# Design review: a minibinder against a Bartonella phage related protein

Target, a phage related protein from Bartonella: MSNAMPWIRFHLDDWINDTDKMTSEQRGVYITLLVRMYDKKAPIKEDFETLARVCNCSQKKFATIVEYLTKNNKLLQTDKGLWNARVEKELKEAAWHKHREDKENVQ

Starting binder, 86 residues: NPVLERLRGLFRKFVRAVRRYKRLKAEGASEEAIEDARVAYIFAYHRLRNAANEDLDEYKAAGDDLEAPRIIRGIFKRQREIFMNV

Predicted complex (target, then binder):
């Protein structure tokens, strides 16, 4: 676990392509949810009252945006809550790079 | 099983909310009424999923039988099929 680096890699082309047709409000909710997934390193609970508050938006608007994100495959629904395929890929890649770095330092 | 009956109740509420939304659209109800109904079925969708995930964790912790998790996942699958086709 890397508590010392509270940051993530941000893949510019992926973001541009993923959000090209989103409104600013949709993008704001989307990135906020992604950050929470990265912070937890796990799916987040579908507690809409809490998530809407975290996103600083009304529950009505939040529900509509999450429906859009879900139907457009930006949010995945798992046994443990809301997830995202790119978050999963990035976390796996971060773990791989950490493993390689550790091997190089030991050698 | 009281947990499964609770989840089935939430599923029925979700289905009714979807049907109400579709009926209001077909009747040409006001834009506000249609949007309120849309929000309602979206909330019902996620309420069931949040409740079911909590119950799955309790079943796993208790070492309960294999039937409940399988039934719950079946409810999830049916709910998602309806939701994605609204």
């Amino acid at each position: 676990m890397s508590n010392a680096m509270p940051w993530i890699r941000f893949h510019l082309d992926d973001w541009i392509n993923d959000t090209d047709k989103m409104t600013s409000e949709q993008r704001g909710v989307y990135i906020t949810l992604l950050v929470r997934m990265y912070d937890k390193k796990a799916p987040i609970k579908e507690d809409f009252e809490t998530l809407a508050r975290v996103c600083n938006c009304s529950q009505k608007k939040f529900a509509t945006i999450v429906e859009y994100l879900t139907k457009n495959n930006k949010l995945l629904q798992t046994d443990k809550g809301l997830w995202n395929a790119r978050v999963e890929k990035e976390l796996k890649e971060a773990a791989w790079h950490k493993h390689r770095e550790d091997k190089e330092n030991v050698q | 099983n009281p947990v499964l009956e609770r989840l089935r109740g939430l599923f029925r509420k979700f289905v009714r909310a979807v049907r109400r939304y579709k009926r209001l659209k077909a009747e040409g109800a006001s834009e506000e009424a249609i949007e309120d109904a849309r929000v309602a079925y979206i909330f019902a969708y996620h309420r069931l999923r949040n409740a079911a995930n909590e119950d799955l964790d309790e079943y796993k912790a208790a070492g309960d039988d294999l039937e409940a998790p399988r039934i719950i996942r079946g409810i999830f699958k049916r709910q998602r099929e309806i939701f994605m086709n609204v």

The site on the target combined a helical stretch from Q59 to K71, the nearby F48, and two charged loops, K45 to D47 and Q77 to G81. The binder faced it with helices 2 and 3. All structures and outcomes here were computed rather than measured, and real binding may differ. Each round was compared with the parent, the best design up to that point.

## 1. H46->F

Predicted affinity after H46->F turned out higher, and the edit was kept. On binder helix 2, histidine had hydrogen-bonded to target E46 and rested against F48. Phenylalanine gave up that bond but touched both F48 and V66, suggesting that this nonpolar patch suited a nonpolar ring. The gain came despite the loss of some loop contacts, including the salt bridge from binder D57 to target K80.

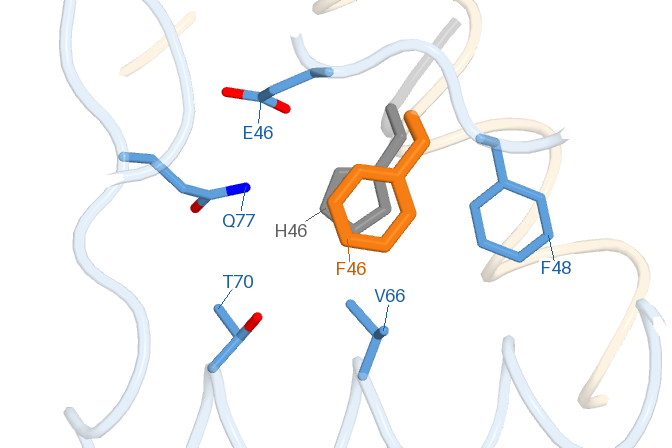
H46->F, with the old side chain in gray, the new one in orange, and target residues including E46, F48 and V66 in blue. Only one of the repeated predictions is pictured each time, with dashes for its possible hydrogen bonds; the text follows the consensus of the predictions, so the two can differ.

## 2. I42->L

The modelled interaction benefited from I42->L, and this variant became the parent. Isoleucine on helix 2 had lain against target A63 and E67, and leucine added T64. Branching farther from the backbone may have fitted the target helix better. Binder F46 also reached target A63, while binder D36 lost its salt bridge to target K60.

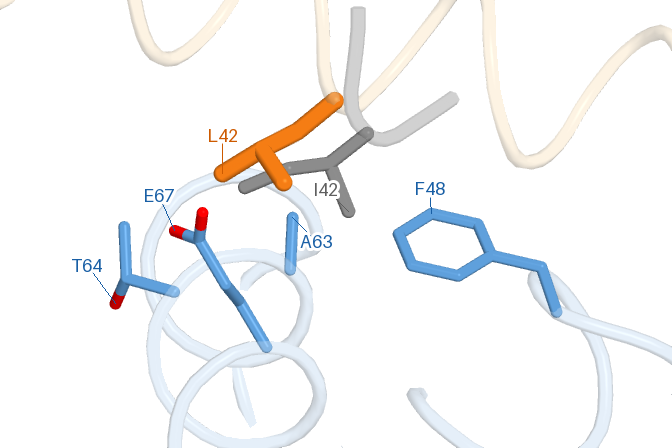
I42->L beside target A63, T64 and E67.

## 3. N50->K and K60->E

Set against the parent, the variant with N50->K and K60->E was about equal in predicted binding, so neither edit was kept. Binder position 50 exchanged hydrogen bonds to target E49 and the F48 backbone for a salt bridge to D47. Binder position 60, previously without a steady partner, paired with target K80. Such charge pairs may barely repay the cost of shedding water.

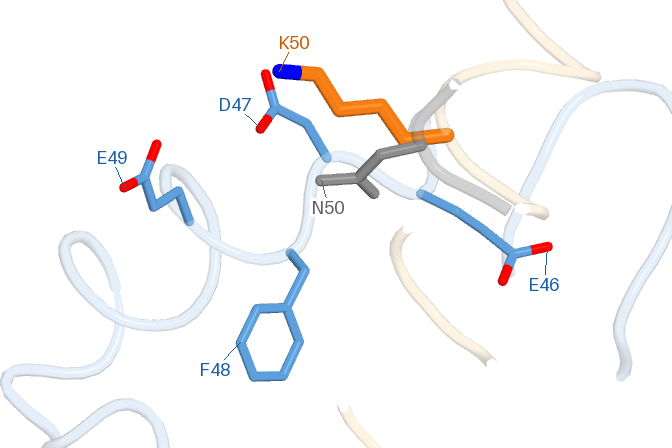
N50->K near target D47, F48 and E49.

## 4. N53->T

N53->T was expected to weaken binding, and the parent stood. Asparagine on helix 2 had only grazed target E46, whereas threonine settled against D79 and K80. However, binder N50 lost its hydrogen bonds and binder F46 left target A63, which may have outweighed the new loop contacts.

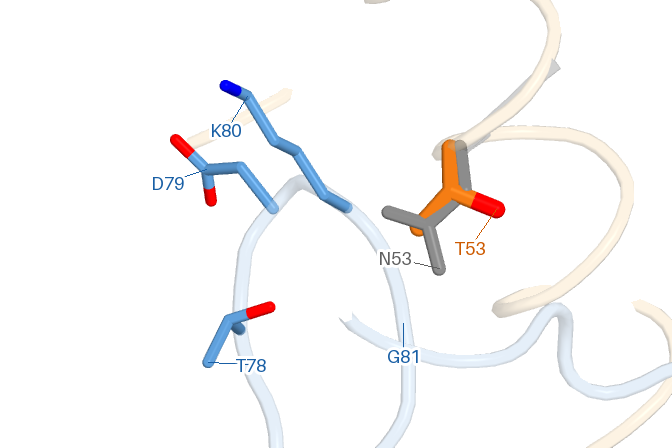
N53->T near target D79 and K80, with the old binder laid onto the new pose.

## 5. V39->L and K60->E

When V39->L and K60->E were introduced into the parent, predicted binding declined, and the pair was dropped. Leucine, like valine, leaned on target K60, and binder E60 again paired with target K80. Elsewhere, binder N50 lost its hydrogen bonds and binder F83 its packing against target K71. The decline could not be assigned to either edit alone.

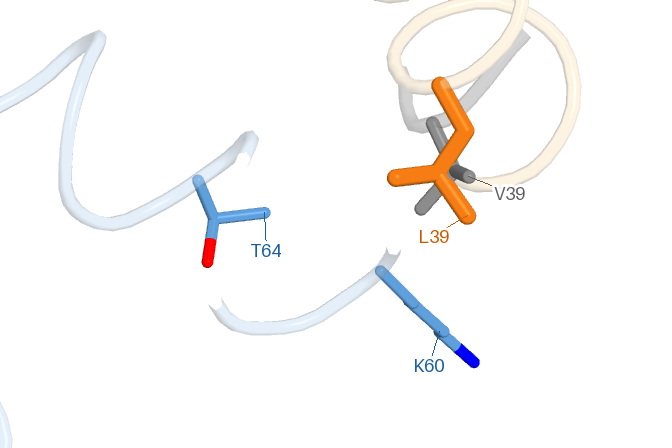
V39->L beside target K60 and T64.

## 6. V39->L and Y45->M

Computed affinity following V39->L and Y45->M came out higher, and both helix 2 edits were carried forward. Leucine still met target K60, while methionine lost tyrosine's hydrogen bond to target Q77 and hardly reached that residue. Binder R49 and N53 gained hydrogen bonds to the backbone of target T78 and D79, respectively. The helix may have settled better against that loop, though neither edit was tested alone.

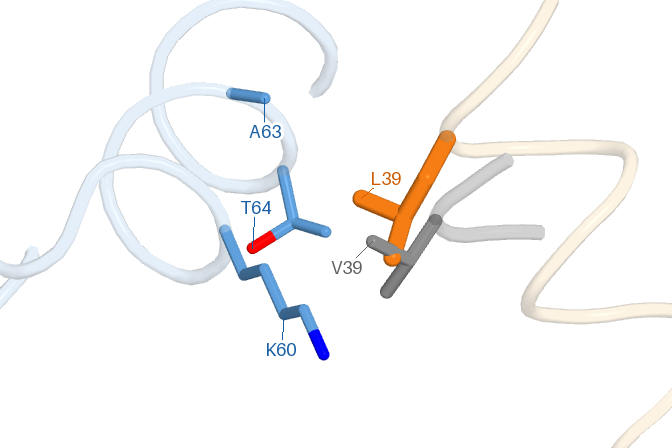
V39->L with target K60, A63 and T64.

## 7. R49->M and N53->S

The predicted interaction suffered badly with R49->M and N53->S, and both were discarded. Arginine on helix 2 had linked the target's two loops through a salt bridge to E46 and a hydrogen bond to the T78 backbone. Methionine offered only packing, against target Q77 and L82. Serine preserved asparagine's bond to the target D79 backbone, making the missing arginine the likelier cause.

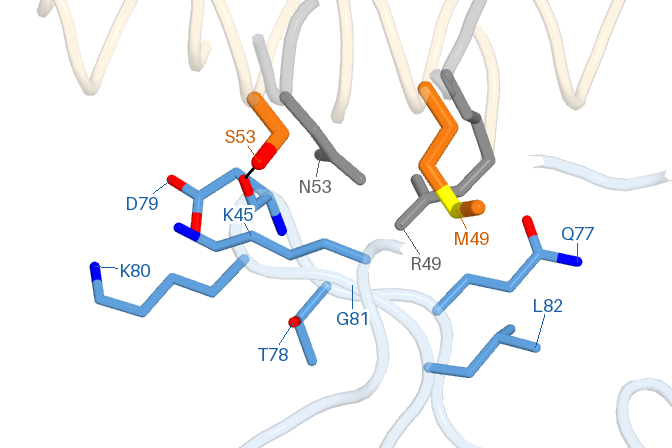
R49->M and N53->S among target Q77, T78, D79 and L82.

## 8. R49->V

Compared with the parent, R49->V proved inferior in modelled binding and was not kept. The short valine only brushed target Q77 and could replace neither of arginine's polar bonds. Binder F76 gained contact with target Q77 and T78, apparently too little to compensate. This single edit pointed to the value of R49 itself.

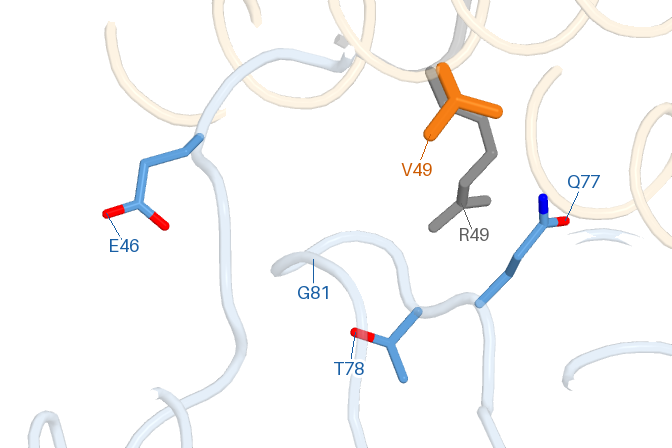
R49->V near target E46, Q77 and T78.

## 9. N50->H and N53->T

N50->H with N53->T was expected to improve binding, and the variant became the parent. Histidine extended position 50's contact from target E46 to D47 as well. Threonine traded a hydrogen bond to the target D79 backbone for packing against K45 and K80, and binder L42, F43 and F46 each gained contact. Since N53->T alone had hurt in round 4, the difference may have come from H50 or from the changed parent.

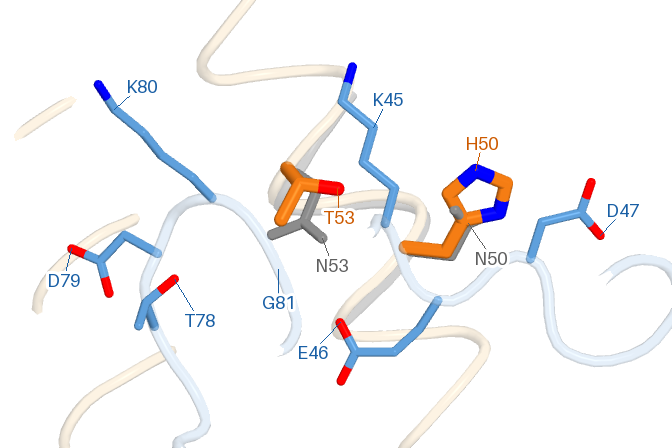
N50->H and N53->T beside target K45, E46, D47 and K80.

## 10. F43->L and F83->H

With F43->L and F83->H in the parent, predicted binding fell sharply, and neither was retained. Binder F43 had spanned target F48, Q59, K60 and A63, but leucine reached only F48. On helix 3, histidine hydrogen-bonded to target E67 and still touched K71, but lost phenylalanine's contacts with T70, Q77 and the K71 backbone. Both edits reduced nonpolar coverage, so either could have contributed.

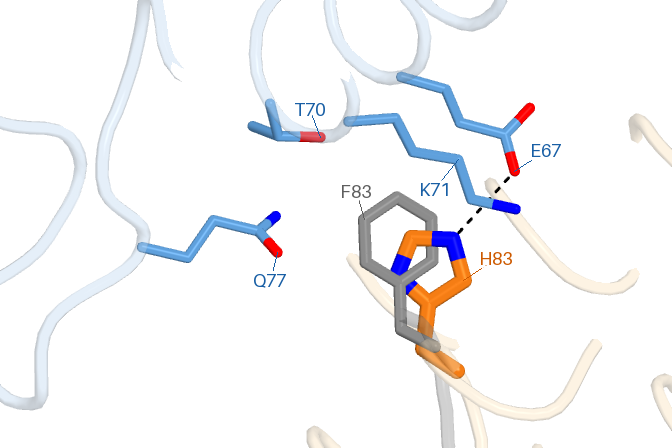
F83->H among target E67, T70, K71 and Q77.

## 11. Q79->D

Predicted affinity after Q79->D turned out far lower, so the parent stayed. Glutamine on helix 3 had hydrogen-bonded to target Q77, whereas aspartate found no lasting partner. Binder R49 also lost its bond to the target T78 backbone. Shorter, negative and unable to donate a hydrogen bond, aspartate was probably a poor match for a loop carrying the target's own D79.

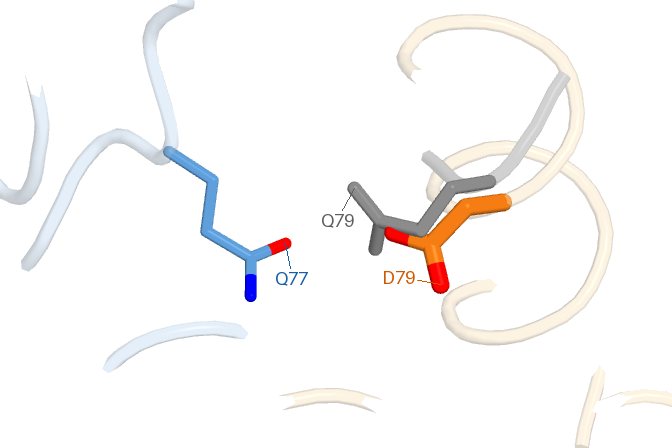
Binder edit Q79->D near target Q77.

## 12. R47->Y and R49->T

The modelled interaction suffered heavily under R47->Y and R49->T, and the pair was set aside. Binder R47 had rested on target F48, while tyrosine held no steady contact. Threonine hydrogen-bonded to target E46 but lacked arginine's charge and its reach to Q77 and T78. This fitted the earlier losses at position 49, although Y47 may have shared the blame.

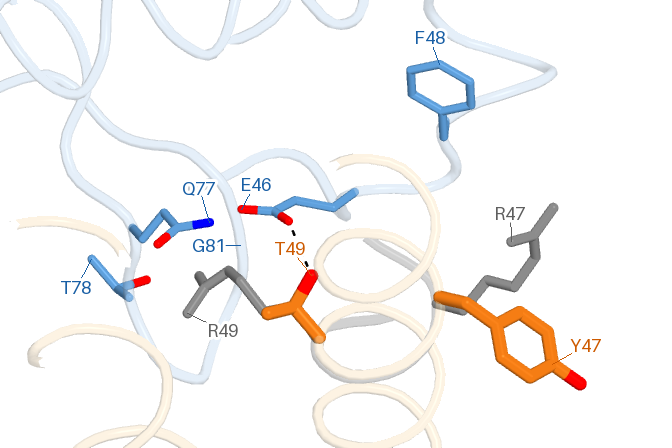
R47->Y and R49->T with target E46, F48, Q77 and T78.

## 13. F46->M and R49->A

Against the parent, the variant with F46->M and R49->A was far inferior in computed binding and went no further. Methionine kept phenylalanine's contacts with target F48, A63 and V66, losing the one with E46. Alanine touched target E46 but made neither of arginine's polar bonds. With the nonpolar patch still covered, position 49 seemed the larger problem, though the effects were not separated.

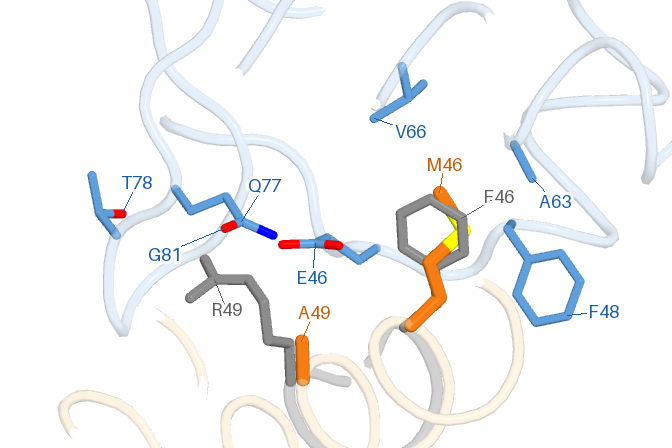
F46->M and R49->A near target E46, F48, V66 and Q77.

## 14. R49->D and F76->W

R49->D with F76->W was expected to weaken binding greatly, and both were dropped. Aspartate scarcely reached target T78 and put a negative charge where arginine had paired with target E46, plausibly adding repulsion. On helix 3, tryptophan spread from phenylalanine's contact with target D79 onto Q77 and T78. Any benefit from the larger ring was hidden in this pairing.

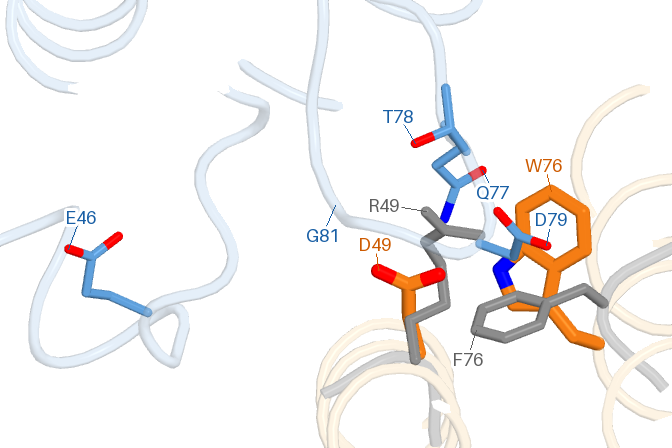
R49->D and F76->W beside target E46, Q77, T78 and D79.

## 15. L39->I

When L39->I was introduced, predicted binding held about steady, and the parent kept leucine. Both side chains lay against target K60, and no other contact changed. This helix 2 position seemed indifferent to where the side chain branched.

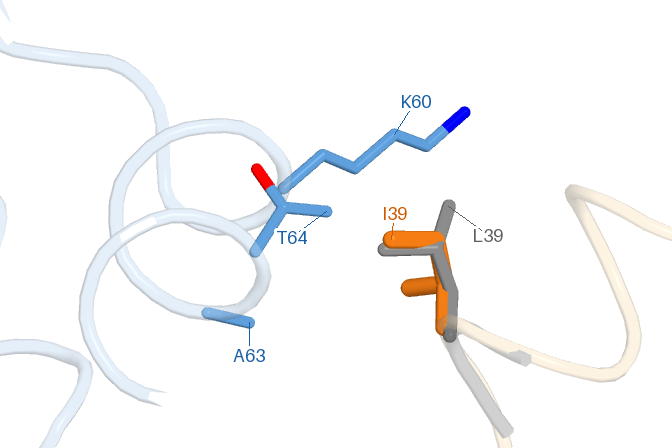
L39->I near target K60, A63 and T64.

## 16. R38->Y and F46->N

Computed affinity following R38->Y and F46->N was lower, and neither was adopted. Tyrosine stayed against target T64 but replaced arginine's salt bridge to E67 with a hydrogen bond and packing. Asparagine bonded to the target E46 backbone and touched F48, but lost phenylalanine's reach to A63 and V66. A polar residue here probably suited the patch less well, as in round 1, though the lost salt bridge could also have mattered.

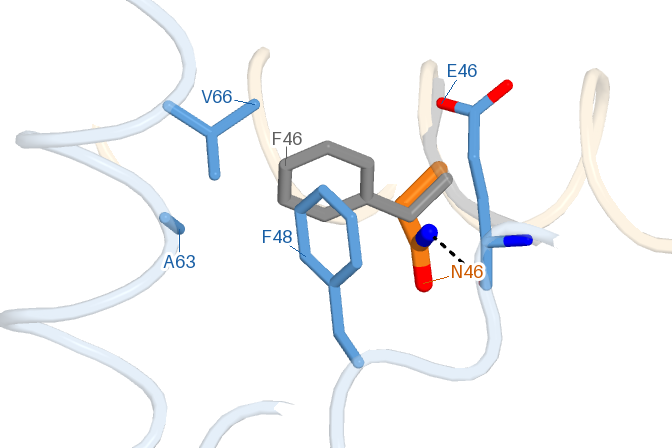
F46->N among target E46, F48, A63 and V66.

## The best design and what the target favored

The best design came from round 9 and carried V39->L, I42->L, Y45->M, H46->F, N50->H and N53->T. Its predicted binding was far better than that of the start, and its interface was modelled with confidence.

Final binder: NPVLERLRGLFRKFVRAVRRYKRLKAEGASEEAIEDARLAYLFAMFRLRHAATEDLDEYKAAGDDLEAPRIIRGIFKRQREIFMNV

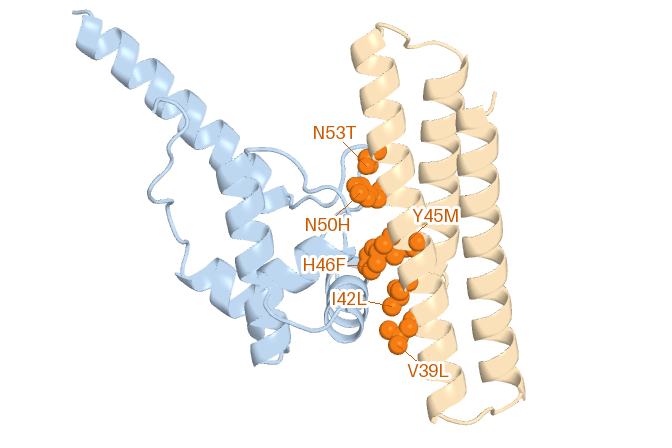
The whole final complex, with the target in pale blue, the binder in pale orange and side chains that differ from the start as orange spheres.

The predictions favored a nonpolar center on binder helix 2, with phenylalanine at 46 over target F48, A63 and V66, and leucine at 42 against the target helix. Each was supported by a single edit. Binder F43 and F83 extended that surface, and exchanging them together for leucine and histidine was very costly.

At the target's loops, the predictions favored polar side chains with enough reach: binder R49 to link target E46 and T78, and binder Q79 to meet target Q77. Binder H50 with T53, and L39 with M45, were supported only as pairs, and position 39 accepted isoleucine about as well as leucine.

Above all, the predictions argued against replacing binder R49, since every variant without it fared worse. They also disfavored aspartate at binder position 79 and polar side chains at 46, and showed no gain from variants that added a salt bridge at binder position 50 or 60.